# Minibinder design against a cyanobacterial IS200-like transposase

The target was a transposase IS200-like domain-containing protein from Cyanophyceae.

Target sequence: MPRLPRNLPSNCTFHITVRCNNKEFNLAKRATRELLLEVIAKAKKKFEFKLYGLCIMRNHVHYLLGSENPEELPKLMHWLNWYSAMVLNQFLHRTGHFWEQRYFSEAISNSDRDRILKTLRYIHANPKAAGFTYAFSNYGSYAQLTDDGLTEWHPAFLELATTLYQSG

Starting binder sequence: MKNPLSKFLKLLAAMVIFDIEPKRRKLALDFIEAFEKGDKKAYEIAKKMAKQAGISEKDQEKIIKELKENPKQVKKLFEFIKKL

Computed backbone of the complex, before any changes:
Amino acid sequence: MPRLPRNLPSNCTFHITVRCNNKEFNLAKRATRELLLEVIAKAKKKFEFKLYGLCIMRNHVHYLLGSENPEELPKLMHWLNWYSAMVLNQFLHRTGHFWEQRYFSEAISNSDRDRILKTLRYIHANPKAAGFTYAFSNYGSYAQLTDDGLTEWHPAFLELATTLYQSG
Amino acid sequence: MKNPLSKFLKLLAAMVIFDIEPKRRKLALDFIEAFEKGDKKAYEIAKKMAKQAGISEKDQEKIIKELKENPKQVKKLFEFIKKL
């Protein structure tokens, strides 16, 4: 799946995977992943979007994104990839492309609750390999009820159990 | 999150669905098994889960009461979680 198209469907959530160029592990240093979190925080100030899922691996990043104005998402991704590449290349003393030119994107209907939850499961399963920390994902916001200041629950999760049970 | 039982049930769902902390997932699965069997150990496990998540003792008591009062509705959530 290439880049996000300009005429994005409404009422969808977007799963985006961005990979380091040449299959390199350019996010292997903890400091690079911390720096990318800072760039994402800056993006939250510049663009209107919801970040439902986040996982920063050593060679790729998963985002689960939403917006009431979907046309904002291609602008967000262009800025985010451009700015993060500049900052990370400078930190690593690299030149050239930091990210692969094409990134994966998939639109998921907001009404497809099962698929959204399975996608979140998939995103959070990426750090499961031995010893990799969850500090660079929003797994804790769902499964440990922590607040990371950047992400929020997808409505599919927020509404889980609400229609199955009312409590007083 | 406004409702202690709703918060607990979401926590339970996340601990099962997002299967990346084996000890926590096992604790959640043990709760489900005990609750489905009608074993009163389910309430001890639920209290432990809620305490570990920082839920107050007052809200823990409310969760236990509501679990006892609504077993069929709670079990429907288990069926939904298992399909994922």

All structures and changes in binding described here were predicted by computation rather than measured.

## 1. Met15→Thr and Phe18→Tyr

Both mutations fell in binder helix 1, where Met15 grazed target Ala143 and Phe18 nestled among target Leu120, Arg121, Tyr139, Tyr142 and Phe157. The design ranked lower than its parent, the starting binder, and was dropped. It could not be placed reliably on the target. A hydroxyl may have suited this largely nonpolar pocket poorly, although either mutation could have been responsible.

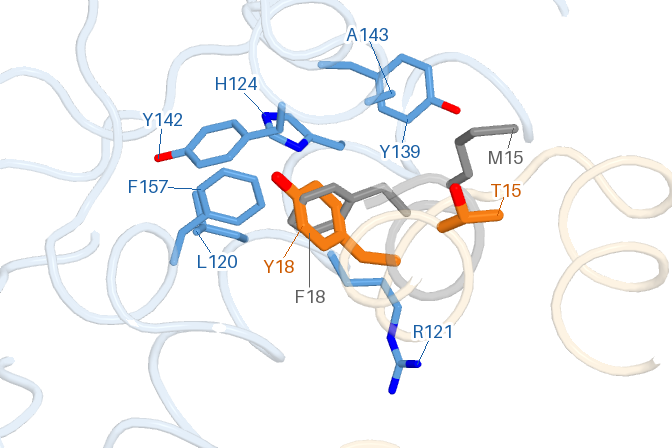
Phe18→Tyr and Met15→Thr, with old side chains in gray, new ones in orange, and target residues including Leu120, Tyr142, Ala143 and Phe157 in blue. The close-ups each come from a single predicted structure, whose polar contacts are dashed; only those that persist from model to model count as bonds in the text.

## 2. Ala53→Gln

Ala53, in binder helix 3, made only faint contact with target Leu145. Glutamine was predicted to stabilize the complex, and this design became the parent. Gln53 hydrogen-bonded to the backbone of target Gln144, suggesting that its long, amide-tipped side chain bridged a gap that alanine could not.

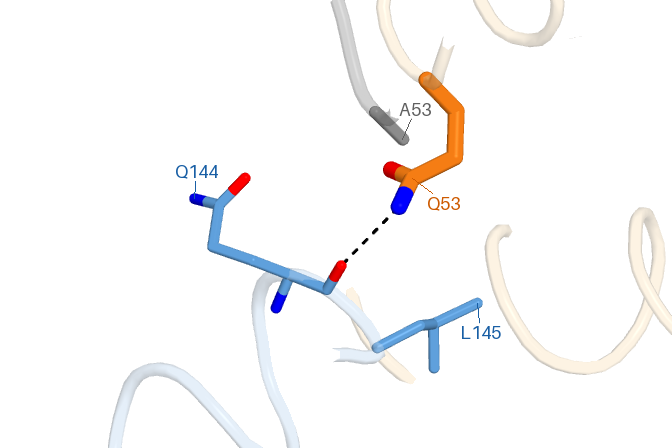
Ala53→Gln beside target Gln144 and Leu145.

## 3. Leu11→Ile and Ala13→Val

In binder helix 1, Leu11 rested against target Leu145 and Ala13 brushed target Leu160. The design underperformed badly in silico, so the parent was kept. No dependable binding geometry emerged. Both new side chains branch at the β-carbon, which may have strained the helix or crowded its approach to the target.

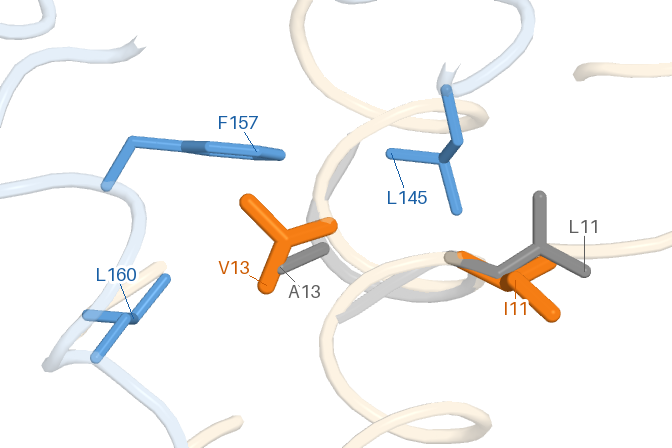
Ala13→Val and Leu11→Ile with target Leu145, Phe157 and Leu160.

## 4. Arg24→Leu and Gln53→Met

Arg24, in binder helix 2, hydrogen-bonded to the backbone of target Ala143 and leaned on target Gln144, whose backbone was bonded to binder Gln53. The pair of mutations was predicted to be damaging and was discarded. The modelled placement was uncertain, but neither nonpolar replacement could have supplied those hydrogen bonds, a plausible cause of the decline.

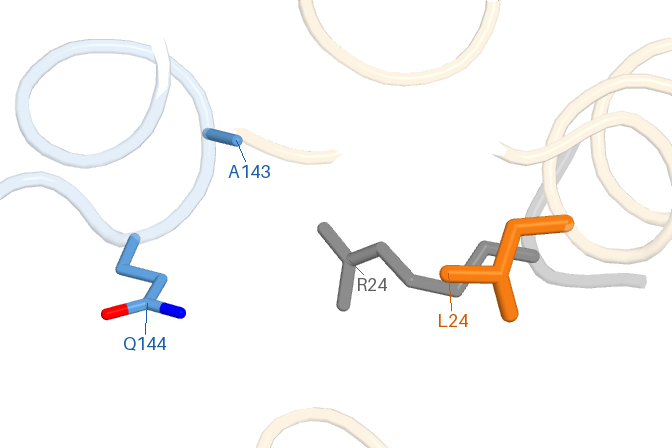
Arg24→Leu next to target Ala143 and Gln144.

## 5. Leu5→Phe

Near the start of binder helix 1, Leu5 lay against target Tyr165. The design ranked about level with the parent, which was retained. Phe5 met the same tyrosine, so an aromatic ring apparently offered little beyond the hydrophobic contact already there.

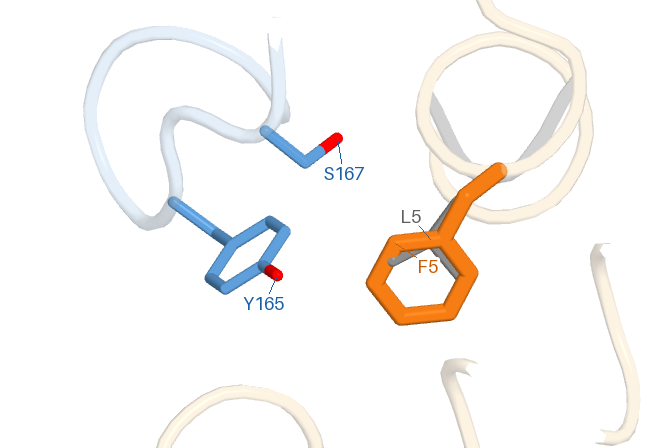
Leu5→Phe near target Tyr165 and Ser167.

## 6. Gln53→Thr

This mutation replaced the binder glutamine that hydrogen-bonded to the backbone of target Gln144. The design was predicted to bind worse and was set aside. Thr53 had no lasting contact with the target; elsewhere, binder Lys7 settled on target Leu145 and binder Leu84 left target Lys118. Although polar, threonine was probably too short to make glutamine's bond.

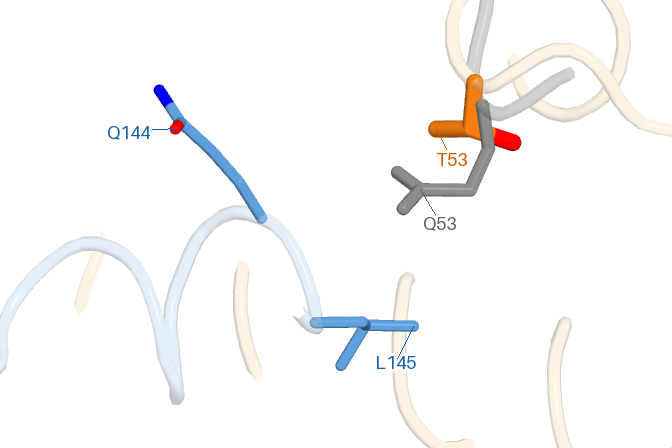
Gln53→Thr with target Gln144 and Leu145.

## 7. Phe18→Thr and Gln53→Lys

In the parent, binder Phe18 contacted target Leu117, Leu120, Arg121, Tyr142 and Phe157, while binder Gln53 held the backbone of target Gln144. The design ranked far lower and was not carried forward. Its position on the target was unresolved. Threonine likely left the pocket underfilled, and lysine may have replaced the amide poorly, but their effects could not be separated.

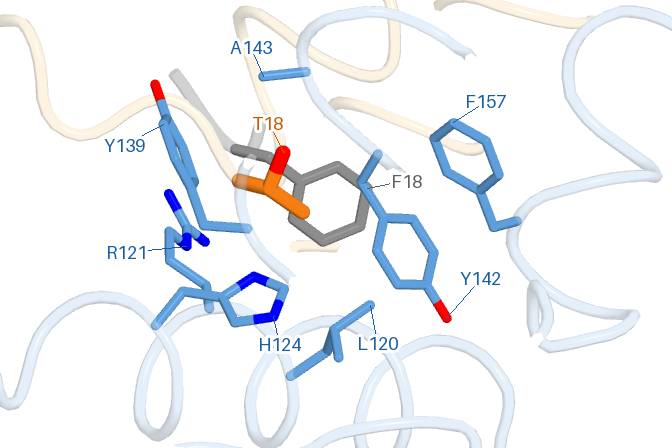
Phe18→Thr among target residues including Leu120, Arg121, Tyr142 and Phe157.

## 8. Lys7→Tyr and Leu77→Phe

Lys7, in binder helix 1, skimmed target Leu145, and Leu77, in binder helix 5, sat against target Leu164. The design outperformed the parent in silico and replaced it. Tyr7 packed against Leu145, while Phe77 spread across target Leu160, Ala161 and Leu164. The broad rings probably buried more nonpolar surface, though this comparison did not reveal each one's share.

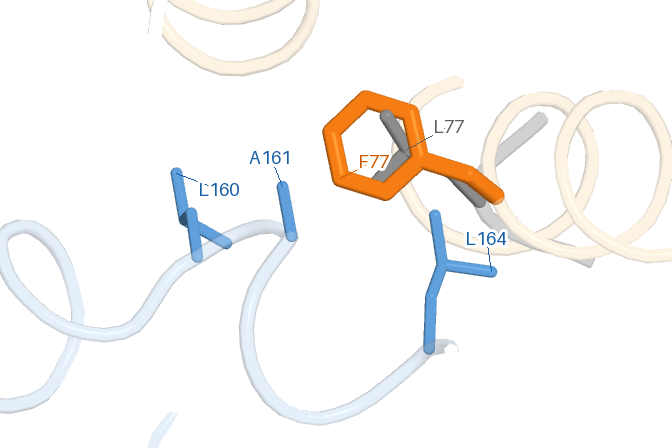
Leu77→Phe with target Leu160, Ala161 and Leu164.

## 9. Lys10→Leu and Ala14→Gly

Lys10, in binder helix 1, lay along target Trp153 and Phe157 and hydrogen-bonded to the target backbone at Phe157, Leu158 and Leu160. One turn along, Ala14 touched target Ala143, Leu145 and Phe157. Together the mutations were predicted to be advantageous, and both entered the parent.

Leu10 gave up the hydrogen bonds but contacted target Leu145, Trp153, Phe157, Leu158 and Ala161, whereas Gly14 only grazed the surface. Binder Asn3 gained a hydrogen bond to target Tyr165, and binder Asp19 met target Ala143. Leucine plausibly suited this greasy patch better than a charged group, and glycine may have let the helix settle closer; neither was tested alone.

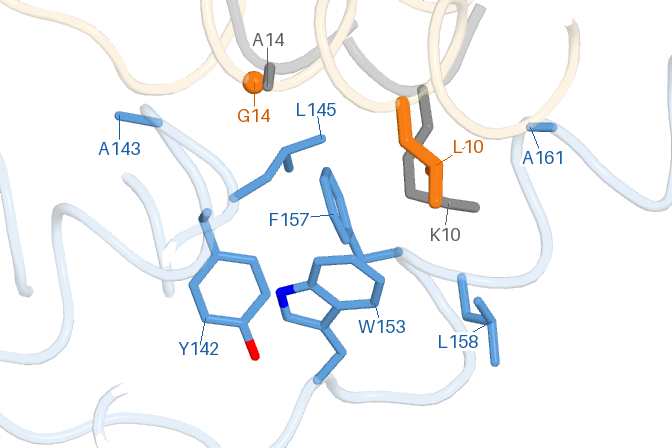
Lys10→Leu and Ala14→Gly with target residues including Ala143, Leu145, Trp153, Phe157 and Leu158.

## 10. Tyr7→Ala

Binder Tyr7 covered target Leu145 in the parent. Trimming it to alanine was predicted to destabilize the complex, so tyrosine stayed. Ala7 scarcely reached Leu145, supporting the idea that the ring provided useful packing.

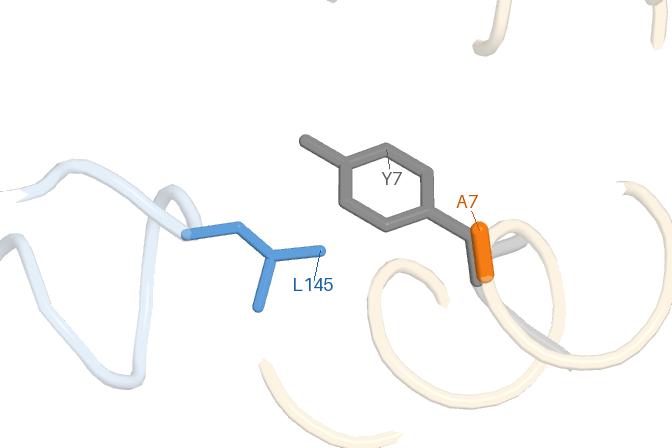
Tyr7→Ala beside target Leu145.

## 11. Ile20→Val and Val74→Ala

Ile20, in a binder loop, contacted target Lys128, Tyr134 and Tyr139, and its backbone hydrogen-bonded to Tyr139. Val74, in binder helix 5, had no consistent target contact. The design ranked higher and became the parent.

Val20 preserved isoleucine's interactions, and Ala74 lightly touched target Tyr165. Binder Leu9 gained contact with target Ala161 and Tyr165, and binder Asn70 with Tyr165. Meanwhile, binder Asn3 lost its hydrogen bond and binder Leu10 left Ala161. Contacts at the mutated positions did not explain the gain, which may have reflected a small repacking around target Tyr165.

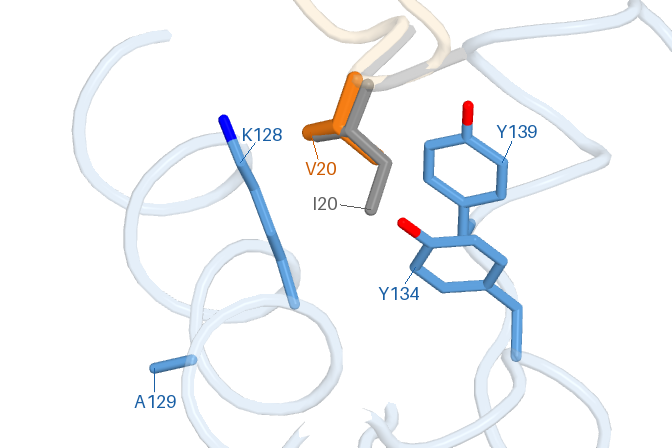
Ile20→Val with target Lys128, Ala129, Tyr134 and Tyr139.

## 12. Arg24→Val

Binder Arg24 still bonded to the backbone of target Ala143 and rested on target Gln144. With valine there, the design underperformed in silico, and arginine was kept. Val24 made no persistent target contact, and binder Gln53 also lost its bond to Gln144. Arginine therefore seemed both to grip the target and to help position the glutamine.

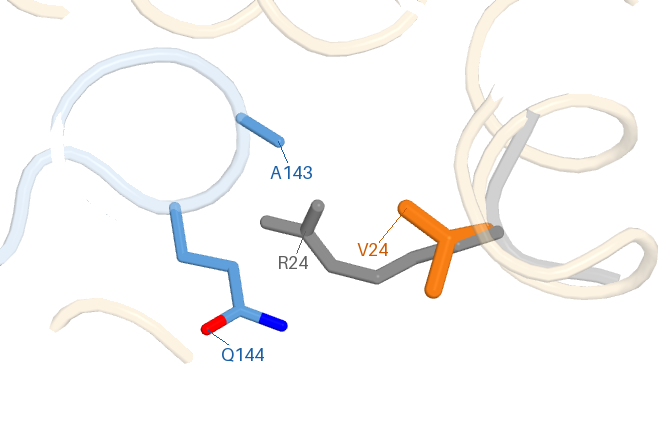
Arg24→Val near target Ala143 and Gln144.

## 13. Gln73→Lys and Leu84→Glu

Gln73, in binder helix 5, touched target Tyr165. The binder's terminal Leu84 contacted target Asp114, Leu117 and Lys118, and its backbone hydrogen-bonded to target Arg121. The mutations were predicted to be tolerated without clear benefit, leaving the parent unchanged.

Lys73 reached target Tyr165 and Gly168. Glu84 kept the Leu117 contact and the backbone bond but brought its negative charge near that of Asp114. Added packing, including binder Ile17 on target Arg121 and binder Phe18 on target Leu117, may have offset the repulsion.

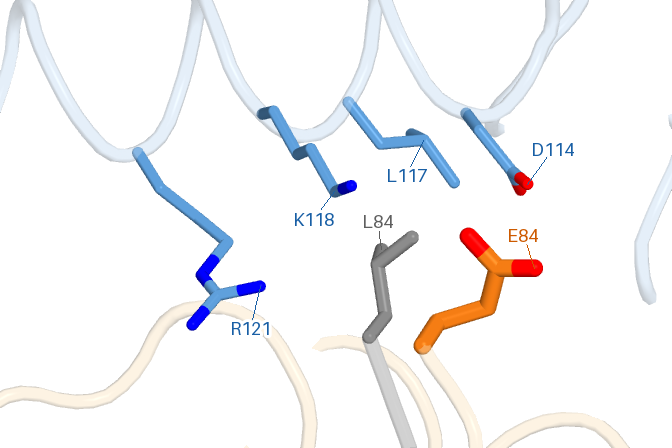
Leu84→Glu with target Asp114, Leu117, Lys118 and Arg121.

## 14. Asp19→Ala

Asp19, in the loop after binder helix 1, hydrogen-bonded to target Tyr139 and touched target Ala143. The design was predicted to bind about as well as the parent and was not adopted. Ala19 only brushed those residues, and binder Leu9, Asn70 and Gln73 left target Tyr165. New hydrogen bonds from binder Asn3 to Tyr165 and binder Ser6 to the backbone of target Ala161 perhaps compensated.

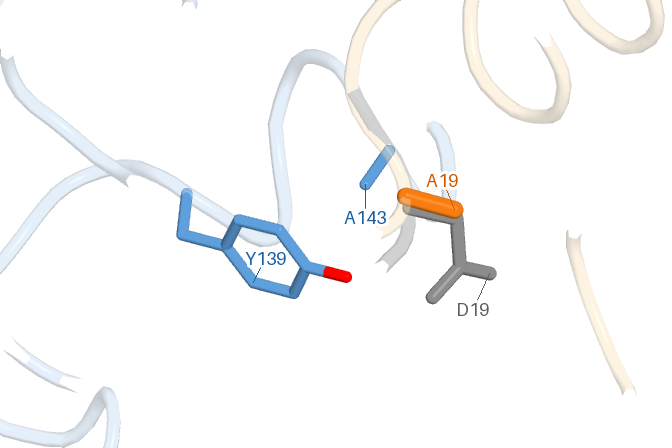
Asp19→Ala beside target Tyr139 and Ala143.

## 15. Gly14→Ile

Gly14, in binder helix 1, made glancing contact with target Tyr142, Ala143 and Phe157. Isoleucine was predicted to be severely damaging, and glycine remained. Ile14 packed against target Tyr142, Leu145 and Phe157, and binder Phe18 gained target His124. However, binder Leu10, Leu11 and Phe18 lost target Trp153, Leu145 and Ala143, respectively. The bulky, branched side chain probably wedged the helix out of position.

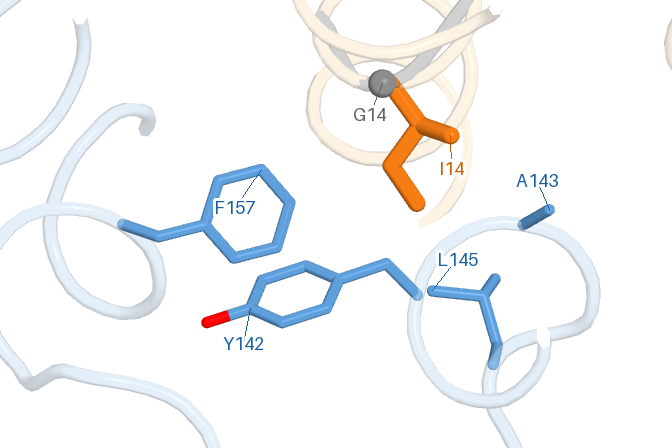
Gly14→Ile among target Tyr142, Ala143, Leu145 and Phe157.

## The final design and what the predictions favored

Design 11 was the best overall and ranked far higher than the starting binder. It carried Lys7→Tyr, Lys10→Leu, Ala14→Gly, Ile20→Val, Ala53→Gln, Val74→Ala and Leu77→Phe, and its interface was predicted with confidence.

Final binder sequence: MKNPLSYFLLLLAGMVIFDVEPKRRKLALDFIEAFEKGDKKAYEIAKKMAKQQGISEKDQEKIIKELKENPKQAKKFFEFIKKL

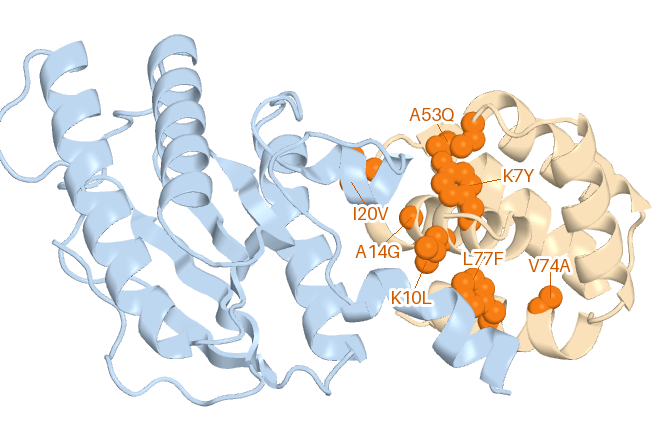
The whole final complex, with the target in pale blue, the binder in pale orange, and side chains that differ from the start as orange spheres.

The predictions favored a closely fitting hydrophobic face on binder helix 1. Tyr7 and Leu11 covered target Leu145, Leu10 met target Trp153, Phe157 and Leu158, and Phe18 filled the pocket beside target Leu120 and Tyr142. Position 14 was best kept very small. Binder Phe77 and Phe80 extended the packing over target Leu160 and Leu164, and binder Val20 lay against target Tyr134 and Tyr139. Several of these preferences rested on paired mutations, and Phe80 was never varied.

At the backbone of target Ala143 and Gln144, the predictions favored long hydrogen-bond donors, namely binder Arg24 and Gln53. Binder positions 5, 19, 73 and 84 tolerated the replacements tried. The changes to avoid were bulk at 14, trimming the ring at 7, and short or nonpolar side chains at 24 and 53. Paired mutations also argued, less directly, against polar replacements for Phe18 and β-branching at 11 and 13.